# Substitutions in a minibinder against an immunity protein 30 domain-containing protein

The target was an immunity protein 30 domain-containing protein from Paenibacillaceae, possibly a single domain of it.

Target sequence: MLRNDRDTIVEVLKYLCDGLSPFQKMDSVEDFIKMHTDVYDTFGDDSFDILIDILLHPPELGRIDPNDFEYELQEALSAVGRRNPRYALDTIEDLLGIKSIRLVLINVIGGLKNENGLFLLESLLQPSAESDLLAEDELIGVACAVDEIRGEKAVELLAKMKIRYRNHSSDLLEYIEDGLNGY

Starting binder: MDDLYEFARAFASSDGSSDRDFELFRRVLRMSGLSREERREIIREVAVRLAEKWIERRGLDLRDEALLQERVDHYAKKLSDPSDEDEERD

The predicted pose of the binder on its target:
Amino acid sequence: MLRNDRDTIVEVLKYLCDGLSPFQKMDSVEDFIKMHTDVYDTFGDDSFDILIDILLHPPELGRIDPNDFEYELQEALSAVGRRNPRYALDTIEDLLGIKSIRLVLINVIGGLKNENGLFLLESLLQPSAESDLLAEDELIGVACAVDEIRGEKAVELLAKMKIRYRNHSSDLLEYIEDGLNGY
Amino acid sequence: MDDLYEFARAFASSDGSSDRDFELFRRVLRMSGLSREERREIIREVAVRLAEKWIERRGLDLRDEALLQERVDHYAKKLSDPSDEDEERD
Repeated sequence: MLRNDRDTIVEVLKYLCDGLSPFQKMDSVEDFIKMHTDVYDTFGDDSFDILIDILLHPPELGRIDPNDFEYELQEALSAVGRRNPRYALDTIEDLLGIKSIRLVLINVIGGLKNENGLFLLESLLQPSAESDLLAEDELIGVACAVDEIRGEKAVELLAKMKIRYRNHSSDLLEYIEDGLNGY
Repeated sequence: MDDLYEFARAFASSDGSSDRDFELFRRVLRMSGLSREERREIIREVAVRLAEKWIERRGLDLRDEALLQERVDHYAKKLSDPSDEDEERD
């Protein structure tokens, strides 16, 4: 049955990150992708809120690389969030002020692959206070998320970013150019 | 091993490739159990294919060695795990 229990979901995410995981013995890339997809499909309808709680209150990770856990959490949020993108975007909007998780949330908005996410991403580029300005890695995250959503409005937003950030780092500009020109 | 080339070829063939696809590739390659040298060899071969495809798709000249090398370096960087790059300094 579907998982809606925080401790179970945390253990599953840790299992996906753990170097002792059976997918480290996989025979193919397809098996790896299918295993992850099959796992996220077991998360129940309440799990989006649970995954958000895990993001806000990270568990003890032991030997697990925090970056691996963050990746799995990000991808799980995206997969579960796609089941109800409006709810996911509404929930994320209320949390974007929390700097410690903002990059993950930006990446989740991209992973929802929903055009309404573009309005939220664009609003991040126009903060009301200097303290809300995005760091470079967050700007790169926005460019990548916009590109992942696709569409005419996504292209228009990337074009605006190219002009606005023309004097920023070469890394940011490369990500914007990759989105505009194609990978 | 052939699955990695097919996965990378799907990148190059699809108009939908994104940074998330490169991130997945890096993670899959790290999980493959291949040595760092084997990963570098695969990354090089894939980067060449992606670079050639990028140039052809835009009607540019594959004989432009400087352009080809720049595109190969670009894709090799995207396909590489940052930790592998850090070890080159040691």

Structures and binding changes alike were computed rather than measured, reflecting how a structure prediction model judged each variant's interface.

## 1. R20N, R30N and W54T

Predicted affinity fell sharply with R20N, R30N and W54T, and the candidate could not be placed reliably on the target. Binder R20 had formed salt bridges with target E75 and E148, R30 had paired with target D68, and W54 had hydrogen-bonded to the backbone of target G182. Short, neutral asparagines probably served these acidic sites poorly, though no single substitution could be blamed. The starting binder remained the parent sequence.

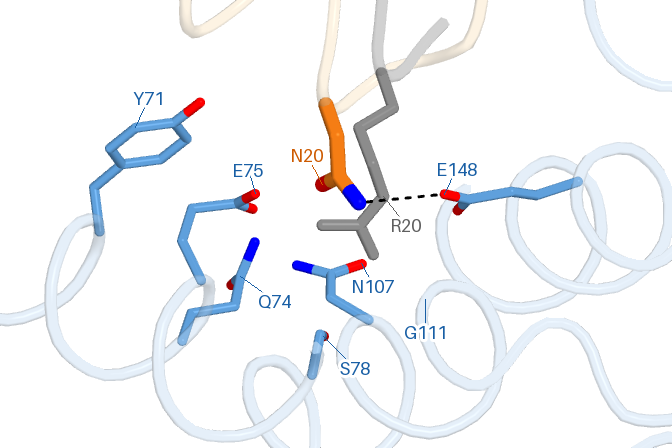
R20N near target E75, N107 and E148, with the old side chain gray, the new one orange and target residues blue. Throughout, dashed lines are the polar contacts of just the one model drawn; the text goes by what most predictions agree on, which may be fewer bonds.

## 2. D3N, V28M and K78R

The candidate with D3N, V28M and K78R ranked worse. In the parent sequence, D3 rested against target S28, V28 against target V29 and F32, and K78 against target Y183 while pairing with target D178. The larger methionine or arginine may have fitted badly, but the new pose was too uncertain to tell.

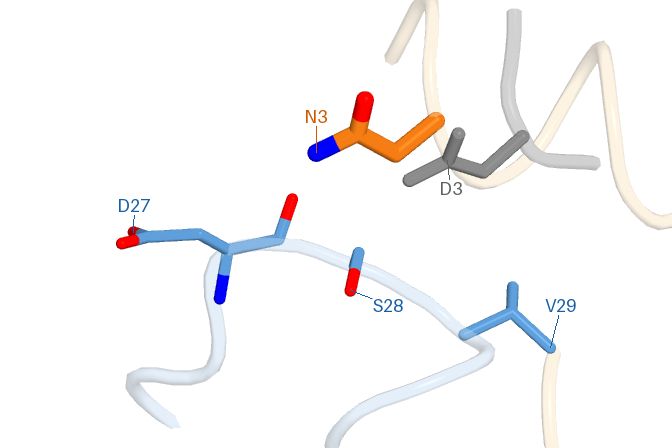
D3N beside target D27, S28 and V29, with the variant laid onto the earlier pose.

## 3. L4V

L4V came out ahead in the prediction and entered the parent sequence. In the binder's first helix, leucine had packed against target V29, whereas the shorter valine only grazed it. Reduced contact did not by itself explain the gain; perhaps the smaller hydrophobic side chain let its neighbours settle more comfortably.

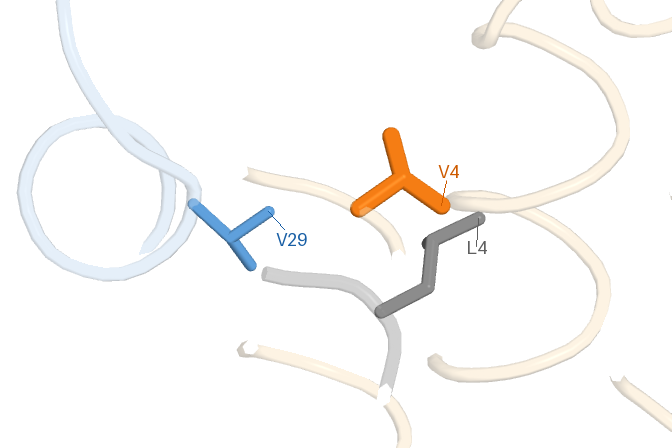
L4V beside target V29, with the old binder laid onto the new pose.

## 4. S17K, W54T and K78F

Together, S17K, W54T and K78F ranked far worse, and no dependable pose emerged. Binder S17 had only brushed the target, but W54 had bonded to the backbone of target G182, and K78 had paired with target D178. Phenylalanine could not supply that charge, and threonine lacked tryptophan's reach. W54T had now appeared in two steep declines, though never alone.

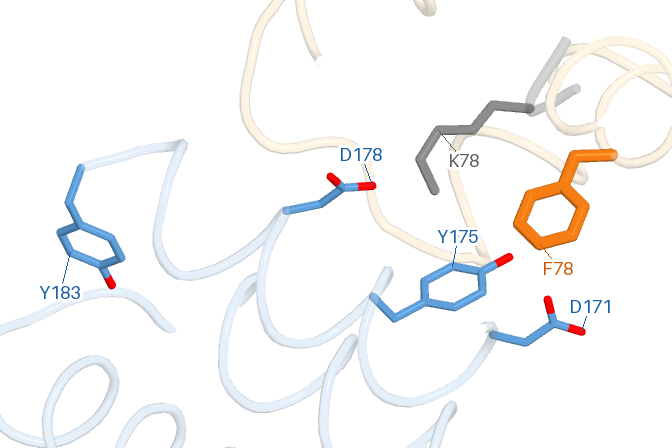
K78F among target D171, Y175, D178 and Y183.

## 5. M1P

M1P left predicted affinity essentially unchanged and was not kept. Neither residue at the binder's N-terminus held a lasting contact with the target. Elsewhere, binder D19 lost its packing against target Y175, at no evident cost.

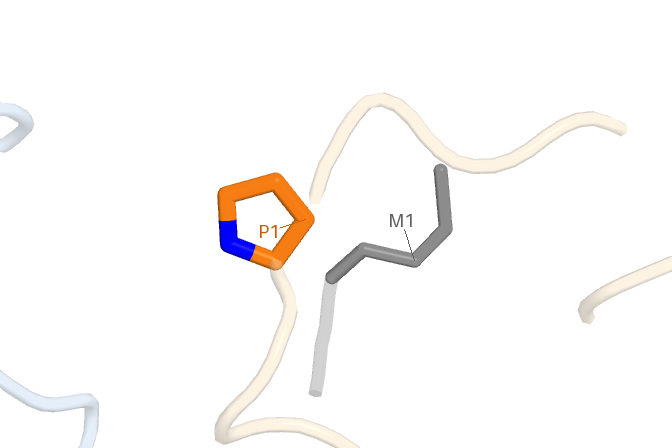
M1P, with no target residue close enough to draw.

## 6. F7A, S17F and Y75F

The combination of F7A, S17F and Y75F was expected to hurt binding. Binder A7 still touched target V29 and also met S28, while F17 lay against target Y183 and bonded through its backbone to target R150. In helix 4, F75 kept the packing on target Y183 but lost tyrosine's hydrogen bond to that residue's backbone. The missing hydroxyl, or the smaller hydrophobic surface at position 7, may have outweighed the contacts gained.

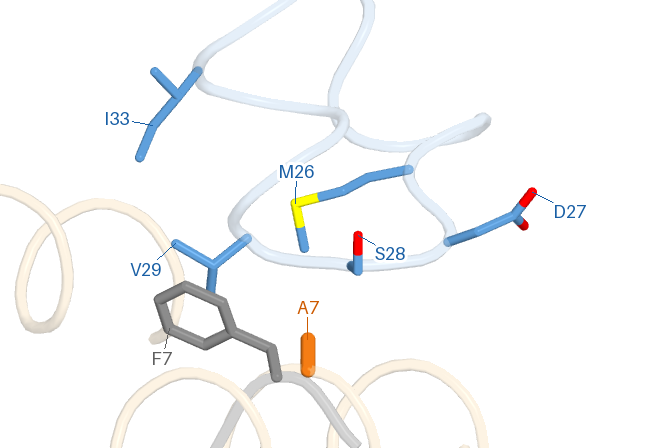
F7A near target S28, V29 and I33.

## 7. R27H

R27H ranked about level with the parent sequence and was set aside. In binder helix 2, arginine had formed salt bridges with target D68 and E72. Histidine hydrogen-bonded to both, stayed against target Y71 and added contact with target F32, which plausibly compensated. Nearby, binder E23 gained a hydrogen bond to target Q74 but approached the like charge of target E75.

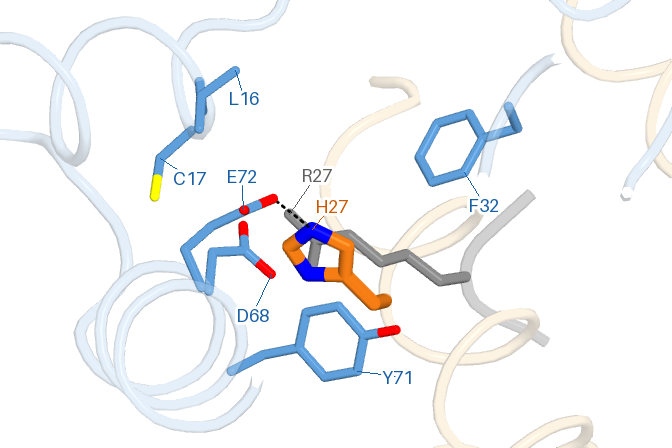
R27H among target F32, D68, Y71 and E72.

## 8. D3L, V28Y and R30H

With D3L, V28Y and R30H, the candidate came out far behind in the prediction, and its placement was unresolved. Binder D3 had touched target S28, V28 had nestled against target F23 and V29, and R30 had paired with target D68. Tyrosine may have crowded the hydrophobic patch, and a mostly neutral histidine would have been a poor salt-bridge partner, but neither effect was isolated.

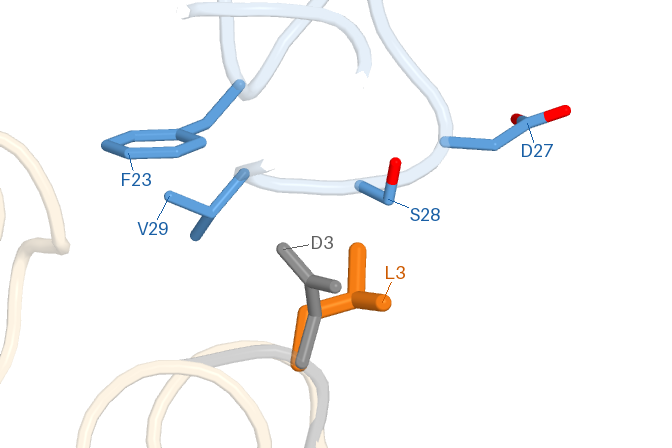
D3L near target F23, D27, S28 and V29, with the variant laid onto the earlier pose.

## 9. S17R and S18T

Predicted affinity rose sharply with S17R and S18T, and both were carried forward. The two serines, in the loop before binder helix 2, had only skimmed the target. R17 lay against target Y183, hydrogen-bonded to its backbone and used its own backbone to bond to target R150. T18 both packed against and hydrogen-bonded to target E148.

Arginine's reach and threonine's extra methyl group probably seated the loop more firmly, although their shares could not be separated. Binder R20 meanwhile exchanged its salt bridge with target E148 for a hydrogen bond to target S78, and binder D19 and L24 lost packing against target Y175 and I33, respectively.

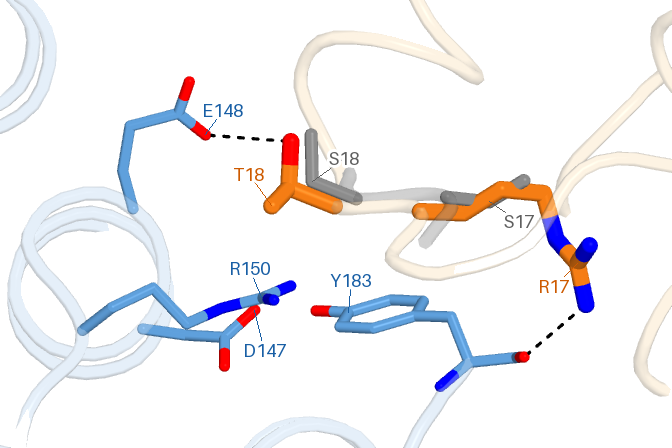
S17R and S18T beside target D147, E148, R150 and Y183.

## 10. T18S and E23M

T18S with E23M ranked far worse and gave no trustworthy pose. Serine kept the hydroxyl but dropped the methyl group of binder T18, which had sat against target E148. Methionine removed the charge of binder E23, which had rested on target Y71. The result fitted a role for threonine's shape, but E23M could equally have been responsible.

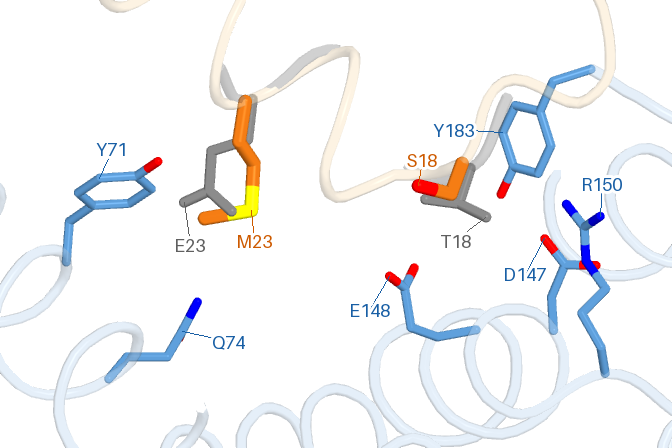
T18S and E23M near target Y71, Q74, D147 and E148, with the variant laid onto the earlier pose.

## 11. A10R

Predicted affinity fell with A10R. Neither residue at this helix 1 position engaged the target steadily, yet the binder shifted. Binder G16 and R17 lost their backbone hydrogen bonds to target R150, and R17 lost its bond to the backbone of target Y183. New contacts from binder T18 and D19 apparently did not compensate, suggesting that the bulky arginine acted indirectly by displacing the loop.

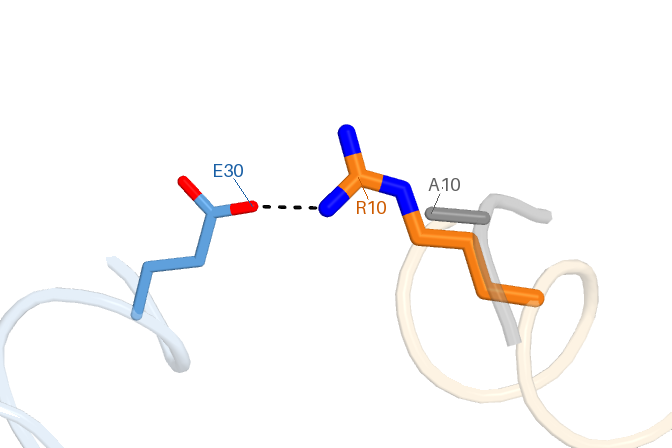
A10R near target E30.

## 12. F7R and R17L

F7R and R17L came out behind in the prediction. Binder L17 preserved the backbone bond to target R150 and the packing on target Y183, but the hydrogen bond to the Y183 backbone disappeared, as did binder D19's contact with that residue. Binder R7 still met target V29, now placing a charge beside a hydrophobic side chain. Either change could have accounted for the decline.

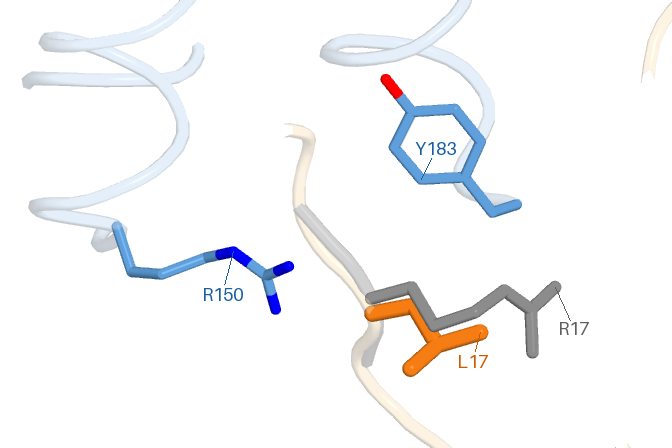
R17L beside target R150 and Y183.

## 13. R20T

R20T was expected to hurt binding severely, and the model found no reliable pose. From binder helix 2, arginine had paired with target E75, hydrogen-bonded to target S78 and the N107 backbone, and lain against target E148. Threonine was presumably too short to span this site and offered no countercharge. As a lone substitution, it tied the loss directly to position 20.

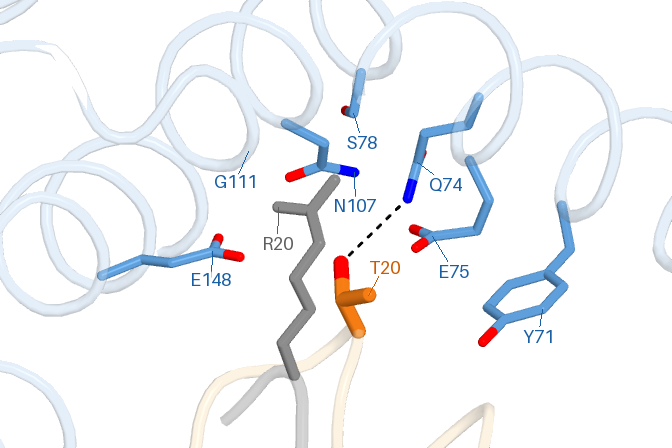
R20T among target E75, S78, N107 and E148.

## 14. F7W, M31F and H74R

The candidate carrying F7W, M31F and H74R ranked better and became the parent sequence. Binder W7 reached target I33 as well as V29, and F31 lay against target C17 and F32, whereas methionine had touched target L20. In helix 4, R74 traded histidine's hydrogen bond to target D178 for salt bridges with target D171 and E174.

Larger aromatic surfaces plausibly suited the hydrophobic patch, and arginine the acidic helix, but none was tested alone. Elsewhere, binder L24 regained target I33, R30 added a salt bridge with target D65, and W54 bonded to target D178 as binder K78 let go of it.

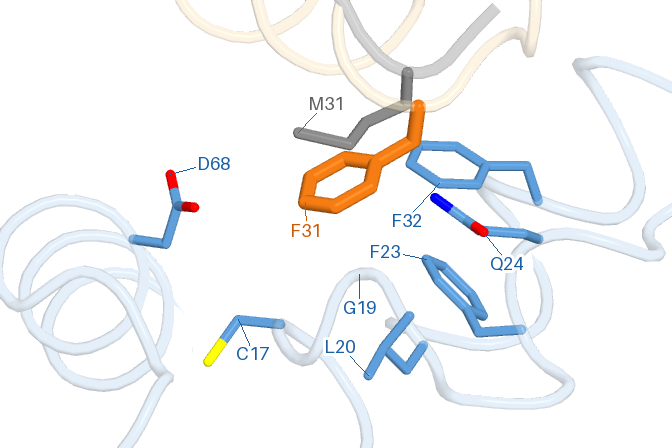
M31F near target C17, L20, F23 and F32.

## 15. M1P and E65P

M1P with E65P made no appreciable difference to the ranking, and neither was retained. Binder M1 had by now settled against target S28, V29 and F32. Proline gave up those contacts, which suggested they contributed little. Position 65, in binder helix 4, had no stable target partner with either residue.

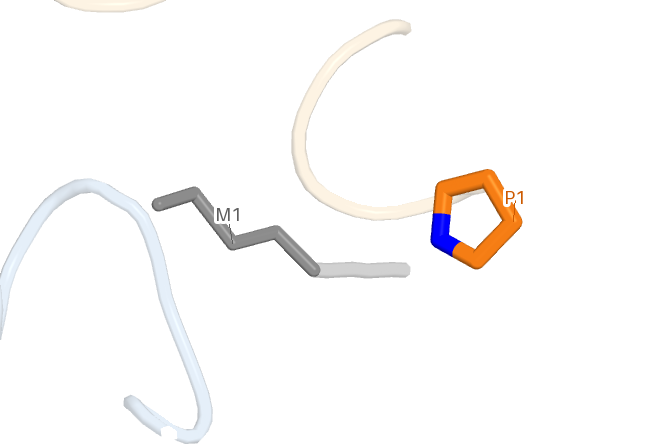
M1P, with the old binder laid onto the new pose and no target residue near enough to show.

## 16. M1P, V48R and R49I

Predicted affinity fell with M1P, V48R and R49I, so the parent sequence stood. Proline again shed the N-terminal contacts, while positions 48 and 49 in binder helix 3 had no persistent target contact before or after. Binder R17 lost its hydrogen bond to target Y183, D19 its packing there, and W54 its bond to target D178. Since M1P had been tolerated before, an indirect disturbance from helix 3 seemed the likelier cause.

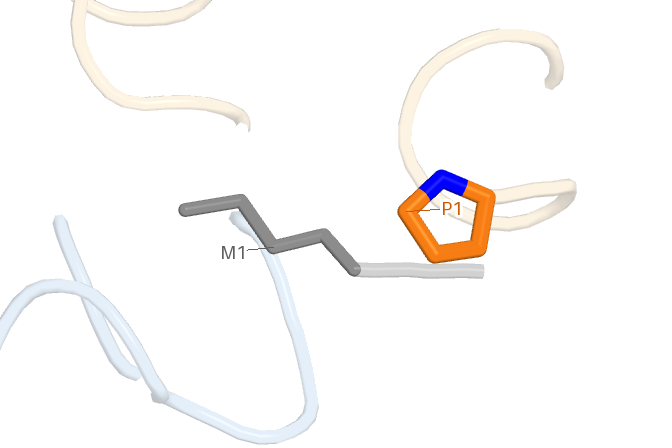
M1P, with the old binder superimposed on the new pose and no target residue within drawing range.

## The final design and what the predictions favored

The best design carried L4V, F7W, S17R, S18T, M31F and H74R. It ranked far better than the starting binder, and its interface was predicted with confidence.

Final binder: MDDVYEWARAFASSDGRTDRDFELFRRVLRFSGLSREERREIIREVAVRLAEKWIERRGLDLRDEALLQERVDRYAKKLSDPSDEDEERD

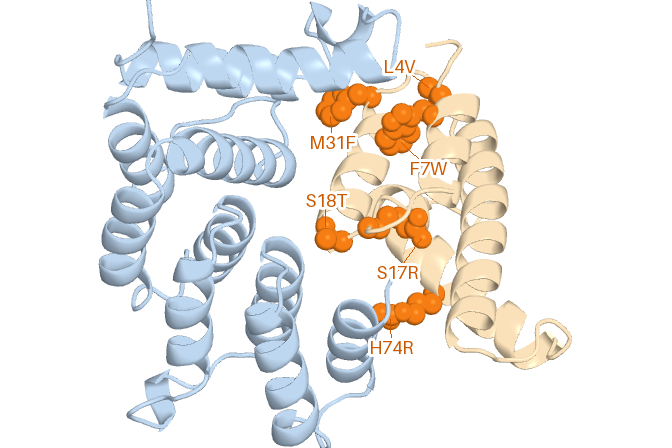
The final complex, with the target pale blue, the binder pale orange and side chains that differ from the start as orange spheres.

The predictions favored long, positively charged side chains facing the target's acidic surfaces. The clearest case was binder R20, reaching target E75, S78 and N107. Binder R30 paired with target D65 and D68, and R74 with target D171 and E174, though their support came only from combined substitutions. At binder position 27, histidine served about as well as arginine.

In the binder's loop, the favored pairing was a long hydrogen-bond donor at 17 and threonine at 18, holding target E148, R150 and Y183. The hydrophobic patch around target V29, F32 and I33 appeared to suit aromatic residues at binder positions 7 and 31, with compact valines at 4 and 28.

The predictions disfavored shortening and neutralizing binder R20, or placing arginine at position 10, despite its lack of direct contact. They also went against combinations that enlarged binder V28, removed the aromatic ring at 7, replaced R30, W54 or K78, or altered V48 and R49.